A minibinder against a Bacteroidota sensor of an ECF-type sigma factor

The starting design was a 69-residue helical minibinder modelled against a mostly helical surface of its target, a sensor of an ECF-type sigma factor from Bacteroidota.

Starting design: ELTELEKKILKRKKRREKIKEDMEKAVEEYAEEGGDPTETFILSLLVNIFYPFQNFFASVFDKAELANQ

Target: MRKLILLVGMVMFATATFAQSDTDYLEYSRSVLKAEKKAMVSEALMLNDSLGKIFWPLYNEFNEKLYAIESKNYEVILDYAANYEKMTDEKAEELWKAYHAAELERLKLMGTYFNKFKKALSAGTAVKYMQIENKIDVMIDASVALEIPLVEVKK

Predicted starting complex, target first:
Amino acid sequence: MRKLILLVGMVMFATATFAQSDTDYLEYSRSVLKAEKKAMVSEALMLNDSLGKIFWPLYNEFNEKLYAIESKNYEVILDYAANYEKMTDEKAEELWKAYHAAELERLKLMGTYFNKFKKALSAGTAVKYMQIENKIDVMIDASVALEIPLVEVKK
Amino acid sequence: ELTELEKKILKRKKRREKIKEDMEKAVEEYAEEGGDPTETFILSLLVNIFYPFQNFFASVFDKAELANQ
């Protein structure tokens, strides 16, 4: 018996074939995320054509800005990896401050666009969309937490 | 033949594959138990996001470790 998961989800294999460089793998993973997020939002919101014509331009505007902020966080992780074996107090502080600043920027962006989605559509629809964003953020954060080692400053 | 570090990296990769398999199984069981089709779809896509990002983060640090060997 075929499952709904197999009919609706496009499964993209991003393993050994595309894991030849960090940049290629990251860009592929972000491409999969972009496509799957649109599918989640479309399925969950079930907007008619009229509401969709209002929602999707705002969605694209928001997600362009979100992508830029997320790029800053990925750069922090890459810089952490590049310096991990020779970590200093100064570099560790720099990386944390950069991460912290990007997270503040992201939360501010989320608040701004929640209000825009609410005004354009409804509070209920805006909350549901933000819940989808949060589900994705939590999953990515968990994947980071499982793999990124605690800092150890070298002398 | 594999170095001790390469064996360690391989073990970490097998653990990640097991996590992916367990997550897929949990989504499948949710669906089989009468789980909501929309929630099932969302859960399956979240698993599809989790594994590639986990592998990306792991590979970045695996490569850094290998470069220092």

The binder's second helix formed the interface. Its early turns lay against target Met40 and Met139, and a run of phenylalanines continued toward target Leu78 and Ala81. All structures and changes in binding described here came from computation, and none was checked by experiment. Each step mutated the template, meaning the best design up to that point.

1. Ile19Leu altered a first-helix residue with no steady target contact, and Leu45Met one that rested on target Met40. The pair was predicted to be advantageous and became the template. Leu19 grazed target Leu146, while Met45 kept Met40 and reached target Glu36. That added reach may have helped, but neither mutation was tested alone.

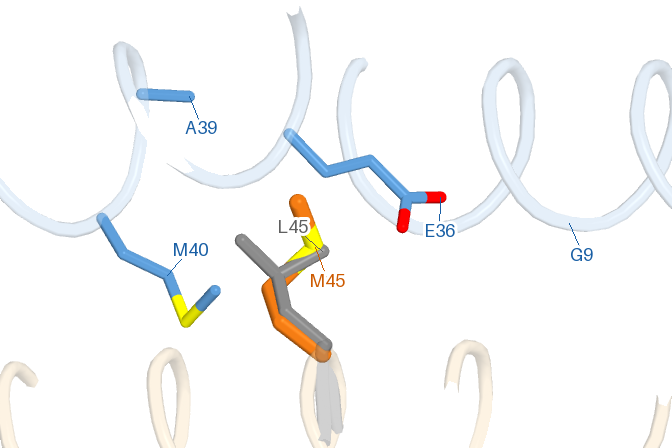
Leu45Met, with the old side chain gray, the new one orange, and target Glu36, Ala39 and Met40 blue. Only one of the repeated predictions is pictured each time, with dashes for its possible hydrogen bonds; some don't hold up in repeat predictions, and the text doesn't count them.

2. Glu39Asp shortened a residue that brushed target Lys135, and Leu46Met replaced one nestled among target Met40, Lys135, Ile136 and Met139. Predicted to be severely damaging, the combination was dropped. Asp39 had no steady contact, and Met46 lost Met40 and Ile136. A branched leucine may fill this site better than flexible methionine, although the two effects could not be separated.

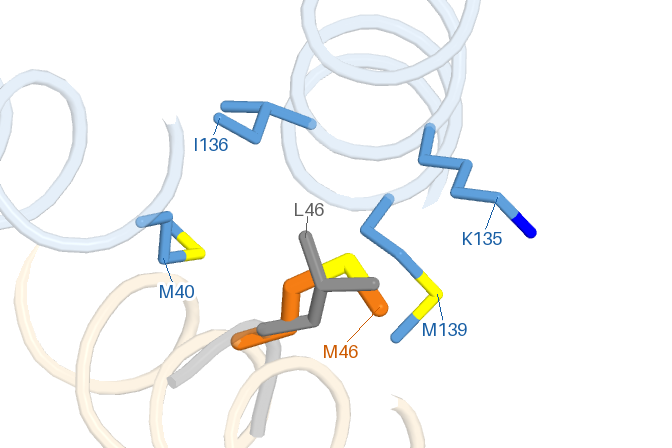
Leu46Met among target Met40, Lys135, Ile136 and Met139.

3. Phe41Arg removed a ring lying against target Ile5, Ala39 and Glu43. It was predicted to be tolerated, without gain, so the template stood. Arg41 formed a salt bridge with Glu43, which perhaps offset the lost nonpolar packing.

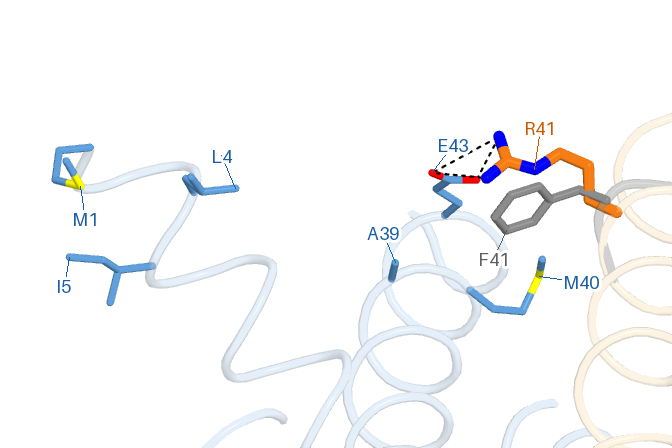
Phe41Arg with target Ile5, Ala39, Met40 and Glu43.

4. Lys63Glu reversed the charge of a residue that paired with target Asp22 and hydrogen-bonded to the backbone of target Gln20. The predicted effect was neutral, and lysine stayed. Glu63 hydrogen-bonded to target Ser21 instead, suggesting that the salt bridge was replaceable.

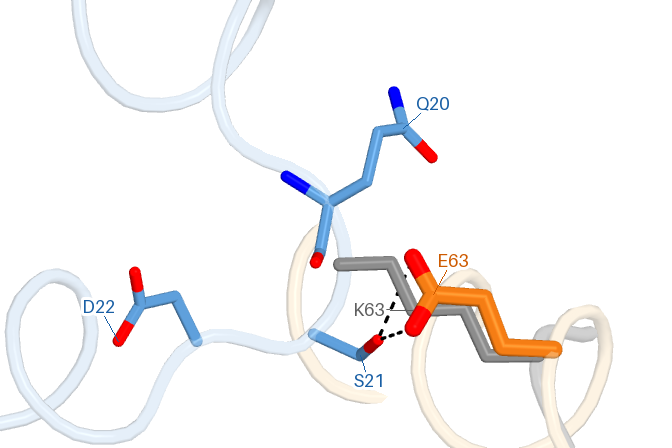
Lys63Glu beside target Gln20, Ser21 and Asp22.

5. Phe50Leu changed a residue covering target Met139, Ala142, Ser143 and Leu146, while Lys63Thr removed the partner of target Gln20 and Asp22. Together they were predicted to be damaging and were not kept. Leu50 gained target Ile140 but lost Ala142 and Leu146, and Thr63 made no steady contact. New salt bridges elsewhere evidently did not compensate. Loss of the broad ring was a plausible cause, given step 4, but was not isolated.

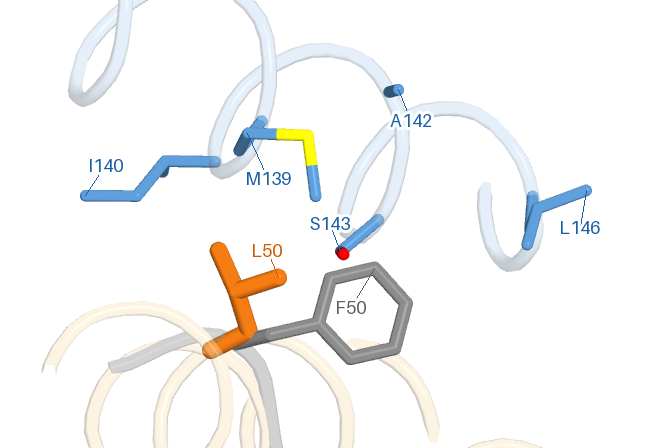
Phe50Leu with target Met139, Ile140, Ala142, Ser143 and Leu146.

6. Lys63Ile put a nonpolar side chain in place of the same link to target Gln20 and Asp22. Predicted binding was essentially unchanged, and the template was retained. Ile63 only skimmed target Ser21, so polar contacts here probably contributed little.

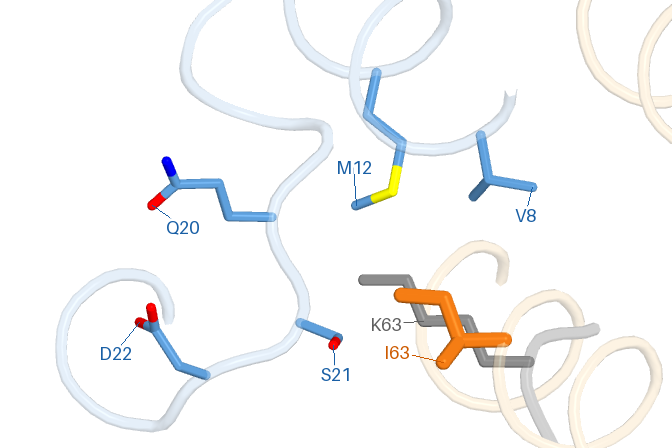
Lys63Ile near target Gln20, Ser21 and Asp22.

7. Ile42Glu introduced a charge where the binder leaned on target Met40. This was predicted to be highly damaging and was rejected. Glu42 left Met40 and made only glancing contact with target Lys135. A carboxylate, costly to strip of water, was presumably a poor cover for methionine.

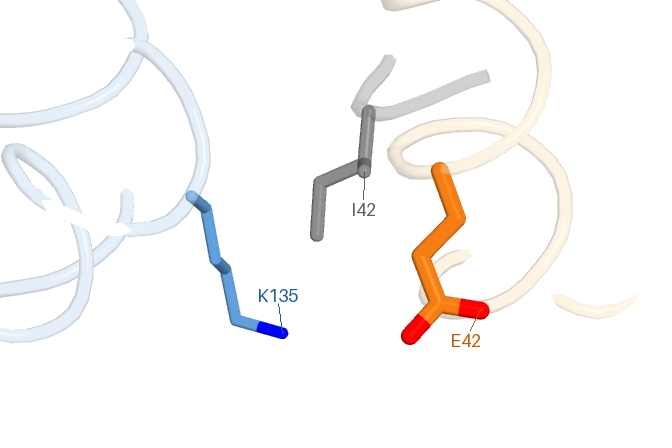
Ile42Glu and target Lys135, with the old binder laid onto the new pose.

8. Ser59Asn enlarged a residue in faint contact with target Asp22. It was predicted to be tolerated but offered no improvement and was left out. Asn59 found no steady partner, as might be expected at the rim of an interface.

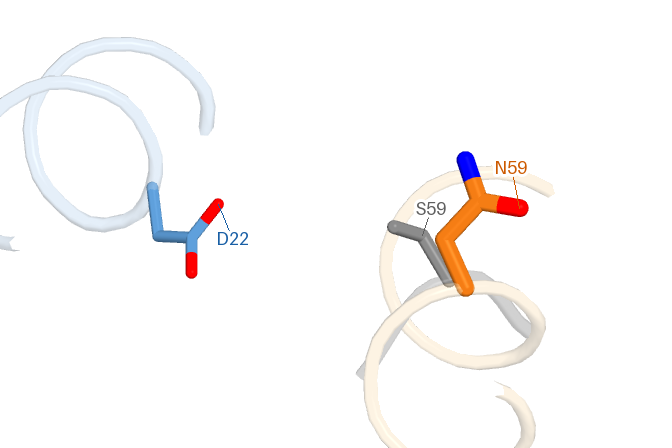
Ser59Asn near target Asp22.

9. Leu46Tyr placed an aromatic ring at the position contacting target Met40, Lys135, Ile136 and Met139. The prediction was for severe damage, and leucine remained. The binder shifted, Tyr46 held no steady contact, and binder residues 41, 45 and 49 each lost some packing. The site apparently could not accommodate the larger, hydroxyl-bearing ring.

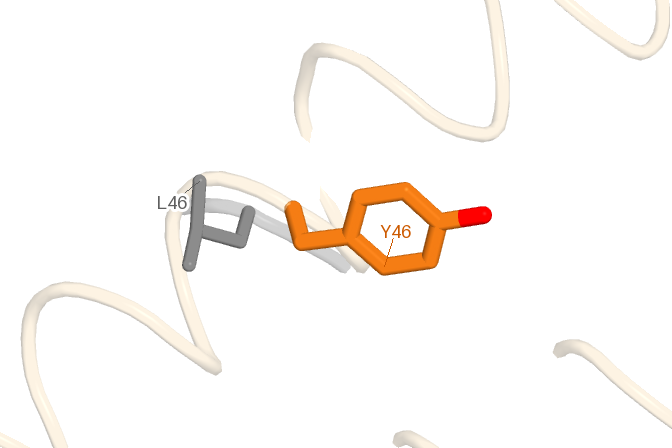
Leu46Tyr, with the old binder laid onto the new pose and no target residue close enough to draw.

10. Met45Phe changed the residue against target Glu36 and Met40, and Leu46Arg its neighbor between target Met40 and Met139. The pair was predicted to be severely damaging and was discarded. The binder could not be placed reliably, leaving no contacts to interpret. A positive charge in a nonpolar site beside target Lys135 may have been responsible, as may the bulk of Phe45.

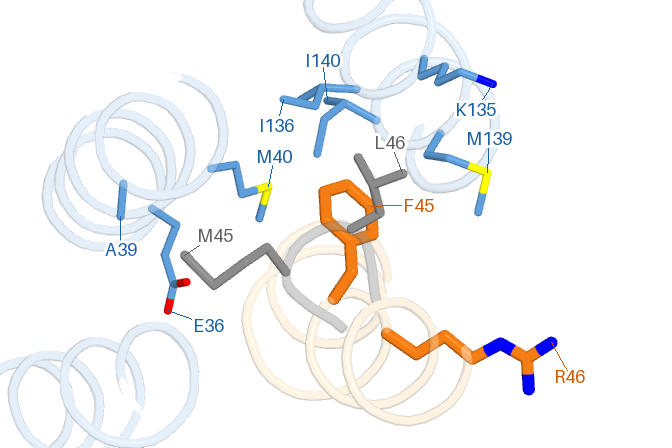
Met45Phe and Leu46Arg with target Glu36, Met40, Lys135, Ile136 and Met139.

11. Ala64Val enlarged a side chain that only just reached target Ala81. The mutation was predicted to be advantageous and entered the template. Val64 settled against target Ala81, Tyr84 and Glu85, its extra methyl groups probably filling space that alanine had left open.

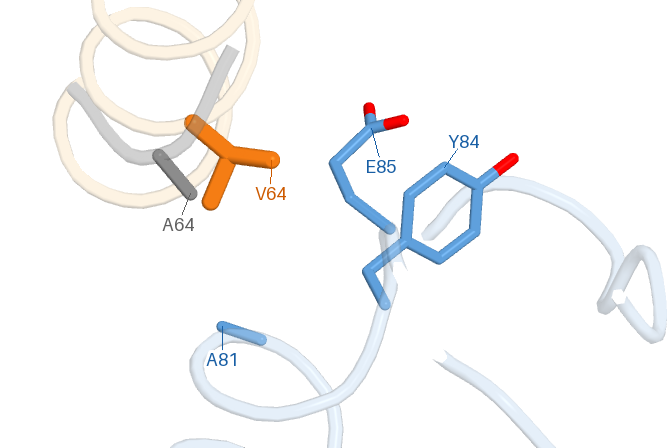
Ala64Val with target Ala81, Tyr84 and Glu85.

12. Arg16His altered a first-helix residue grazing target Glu147, and Leu46Glu put an acid at the site bounded by target Met40, Lys135, Ile136 and Met139. Predicted to be highly damaging, both were set aside. No dependable binding arrangement emerged. The cost of burying a charge at position 46 would account for this, though a share for His16 could not be excluded.

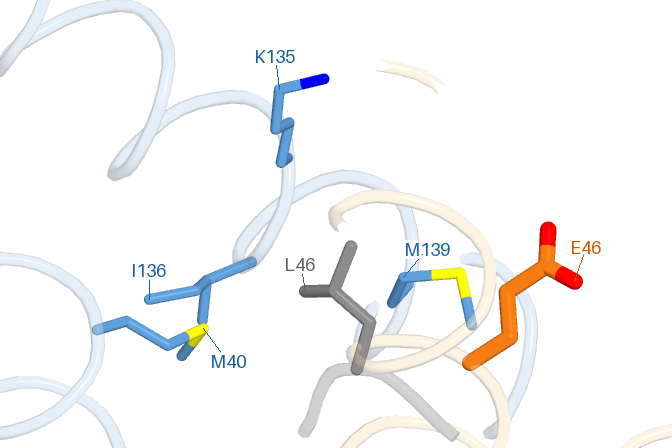
Leu46Glu with target Met40, Lys135, Ile136 and Met139, the variant laid onto the earlier design's pose.

13. Met45Ser shortened the side chain lying across target Glu36 and Met40. This was predicted to be advantageous, and the variant became the template. Ser45 still touched both and now hydrogen-bonded to Glu36, although binder Asn68 lost a hydrogen bond to target Glu85. A small hydroxyl-bearing residue seemed to suit this boundary between charged and nonpolar surface.

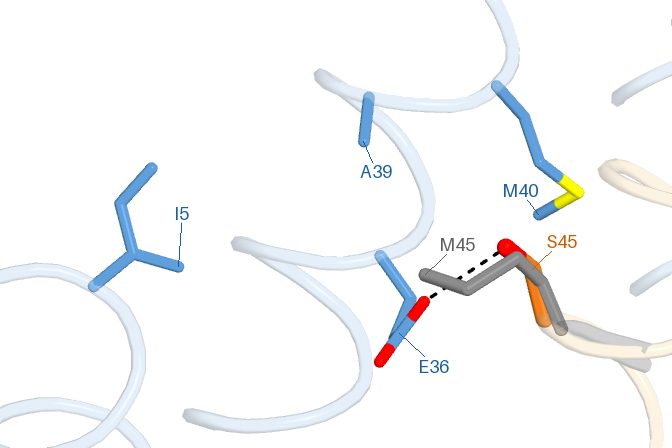
Met45Ser with target Glu36, Ala39 and Met40.

14. Gln54Glu changed a hydrogen-bond partner of target Glu147, and Val60Leu a residue resting on target Leu78. The net predicted effect was neutral, so neither was adopted. Glu54 brought like charge close to Glu147, while Leu60 extended to target Ile77 and Ala81. Repulsion and added packing may have cancelled, or both may have been minor.

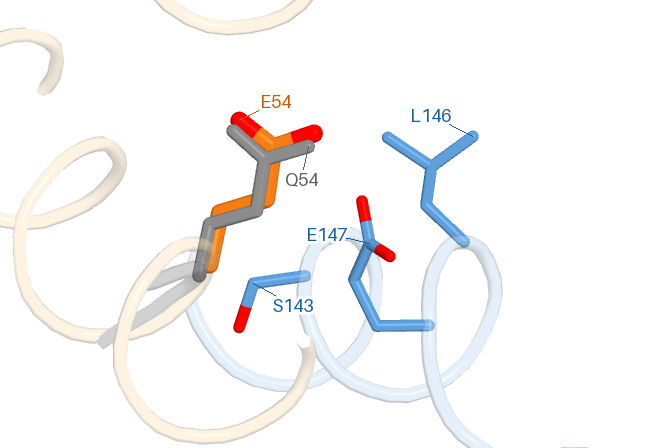
Gln54Glu beside target Ser143, Leu146 and Glu147.

15. Glu39Met removed a charge in light contact with target Lys135. It was predicted to be tolerated, leaving the template as it was. Met39 touched Lys135 just as lightly, which suggested that the acid was dispensable.

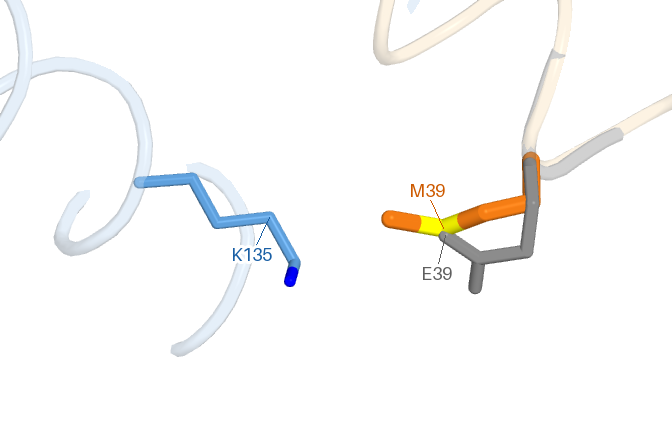
Glu39Met near target Lys135.

16. Phe56Val reduced a side chain spanning target Tyr25, Leu26 and Leu78. Little change in binding was predicted, and phenylalanine was kept. Val56 lost Leu78 but held the others, while binder Phe57 gained Leu26 and some packing lapsed elsewhere. The contacts did not clearly explain why these losses cost so little.

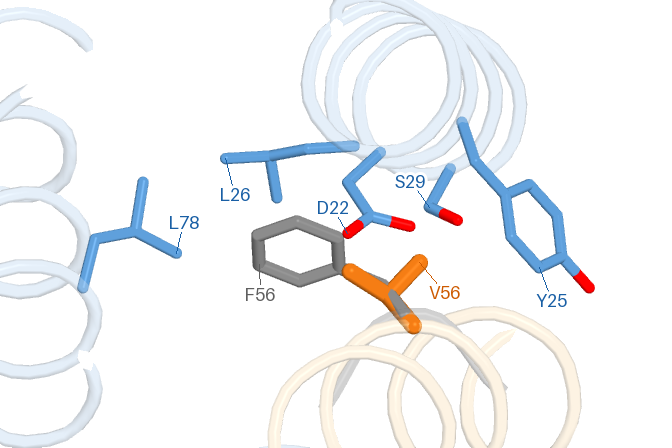
Phe56Val with target Tyr25, Leu26 and Leu78.

17. Asn48Asp converted an amide hydrogen-bonded to target Glu36 into an acid. It was predicted to be tolerated and was not carried forward. Asp48 stayed against Glu36 despite their like charges and the lost hydrogen bond. Water may have screened the repulsion, but the contacts alone gave no explanation.

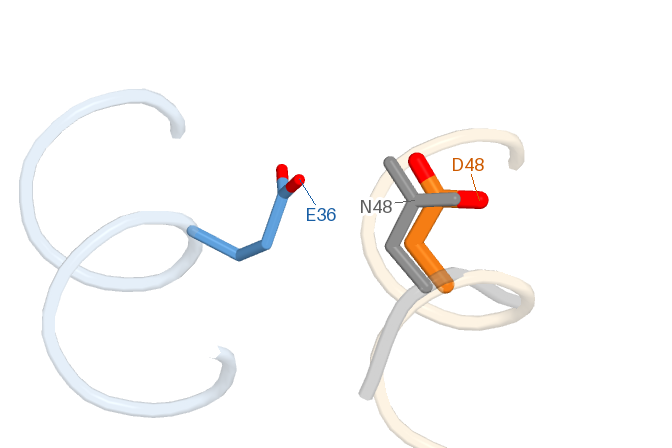
Asn48Asp beside target Glu36.

The best design was the template from step 13, which differed from the start by Ile19Leu, Leu45Ser and Ala64Val and was predicted to bind far better.

Final design: ELTELEKKILKRKKRREKLKEDMEKAVEEYAEEGGDPTETFILSSLVNIFYPFQNFFASVFDKVELANQ

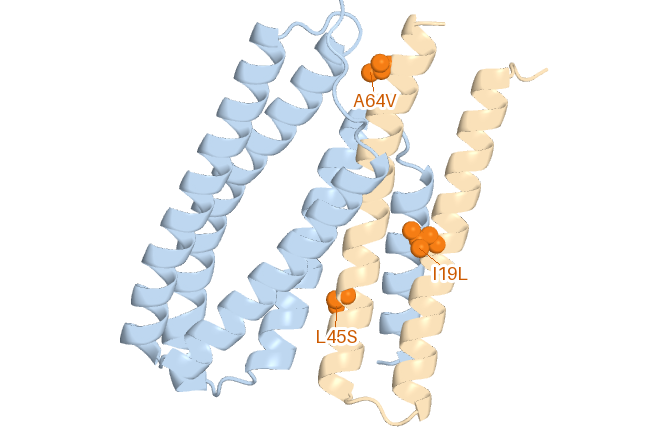
The final complex, with the target pale blue, the binder pale orange and the side chains that differ from the start as orange spheres.

The predictions favored a long helix with a closely fitted nonpolar face. Its most sensitive tested positions were Ile42, on target Met40, and Leu46, among target Met40, Ile136 and Met139, both suited by branched aliphatic side chains. Binder Phe50 appeared worth keeping, on less direct evidence. Binder Ile49, Phe53, Phe57 and Phe61 also packed broadly but were never varied. Predicted binding improved with a small hydrogen-bond donor at position 45, facing target Glu36, and a compact hydrophobe at 64, facing target Ala81 and Tyr84.

Binder positions 39, 41, 48, 56, 59 and 63 accepted the single mutations tried, with no predicted benefit. The predictions most strongly disfavored an acid at 42 and a bulky ring at 46, and every other variant that gave up Leu46, whether for methionine or a charged residue, also fared badly, though always alongside a second mutation.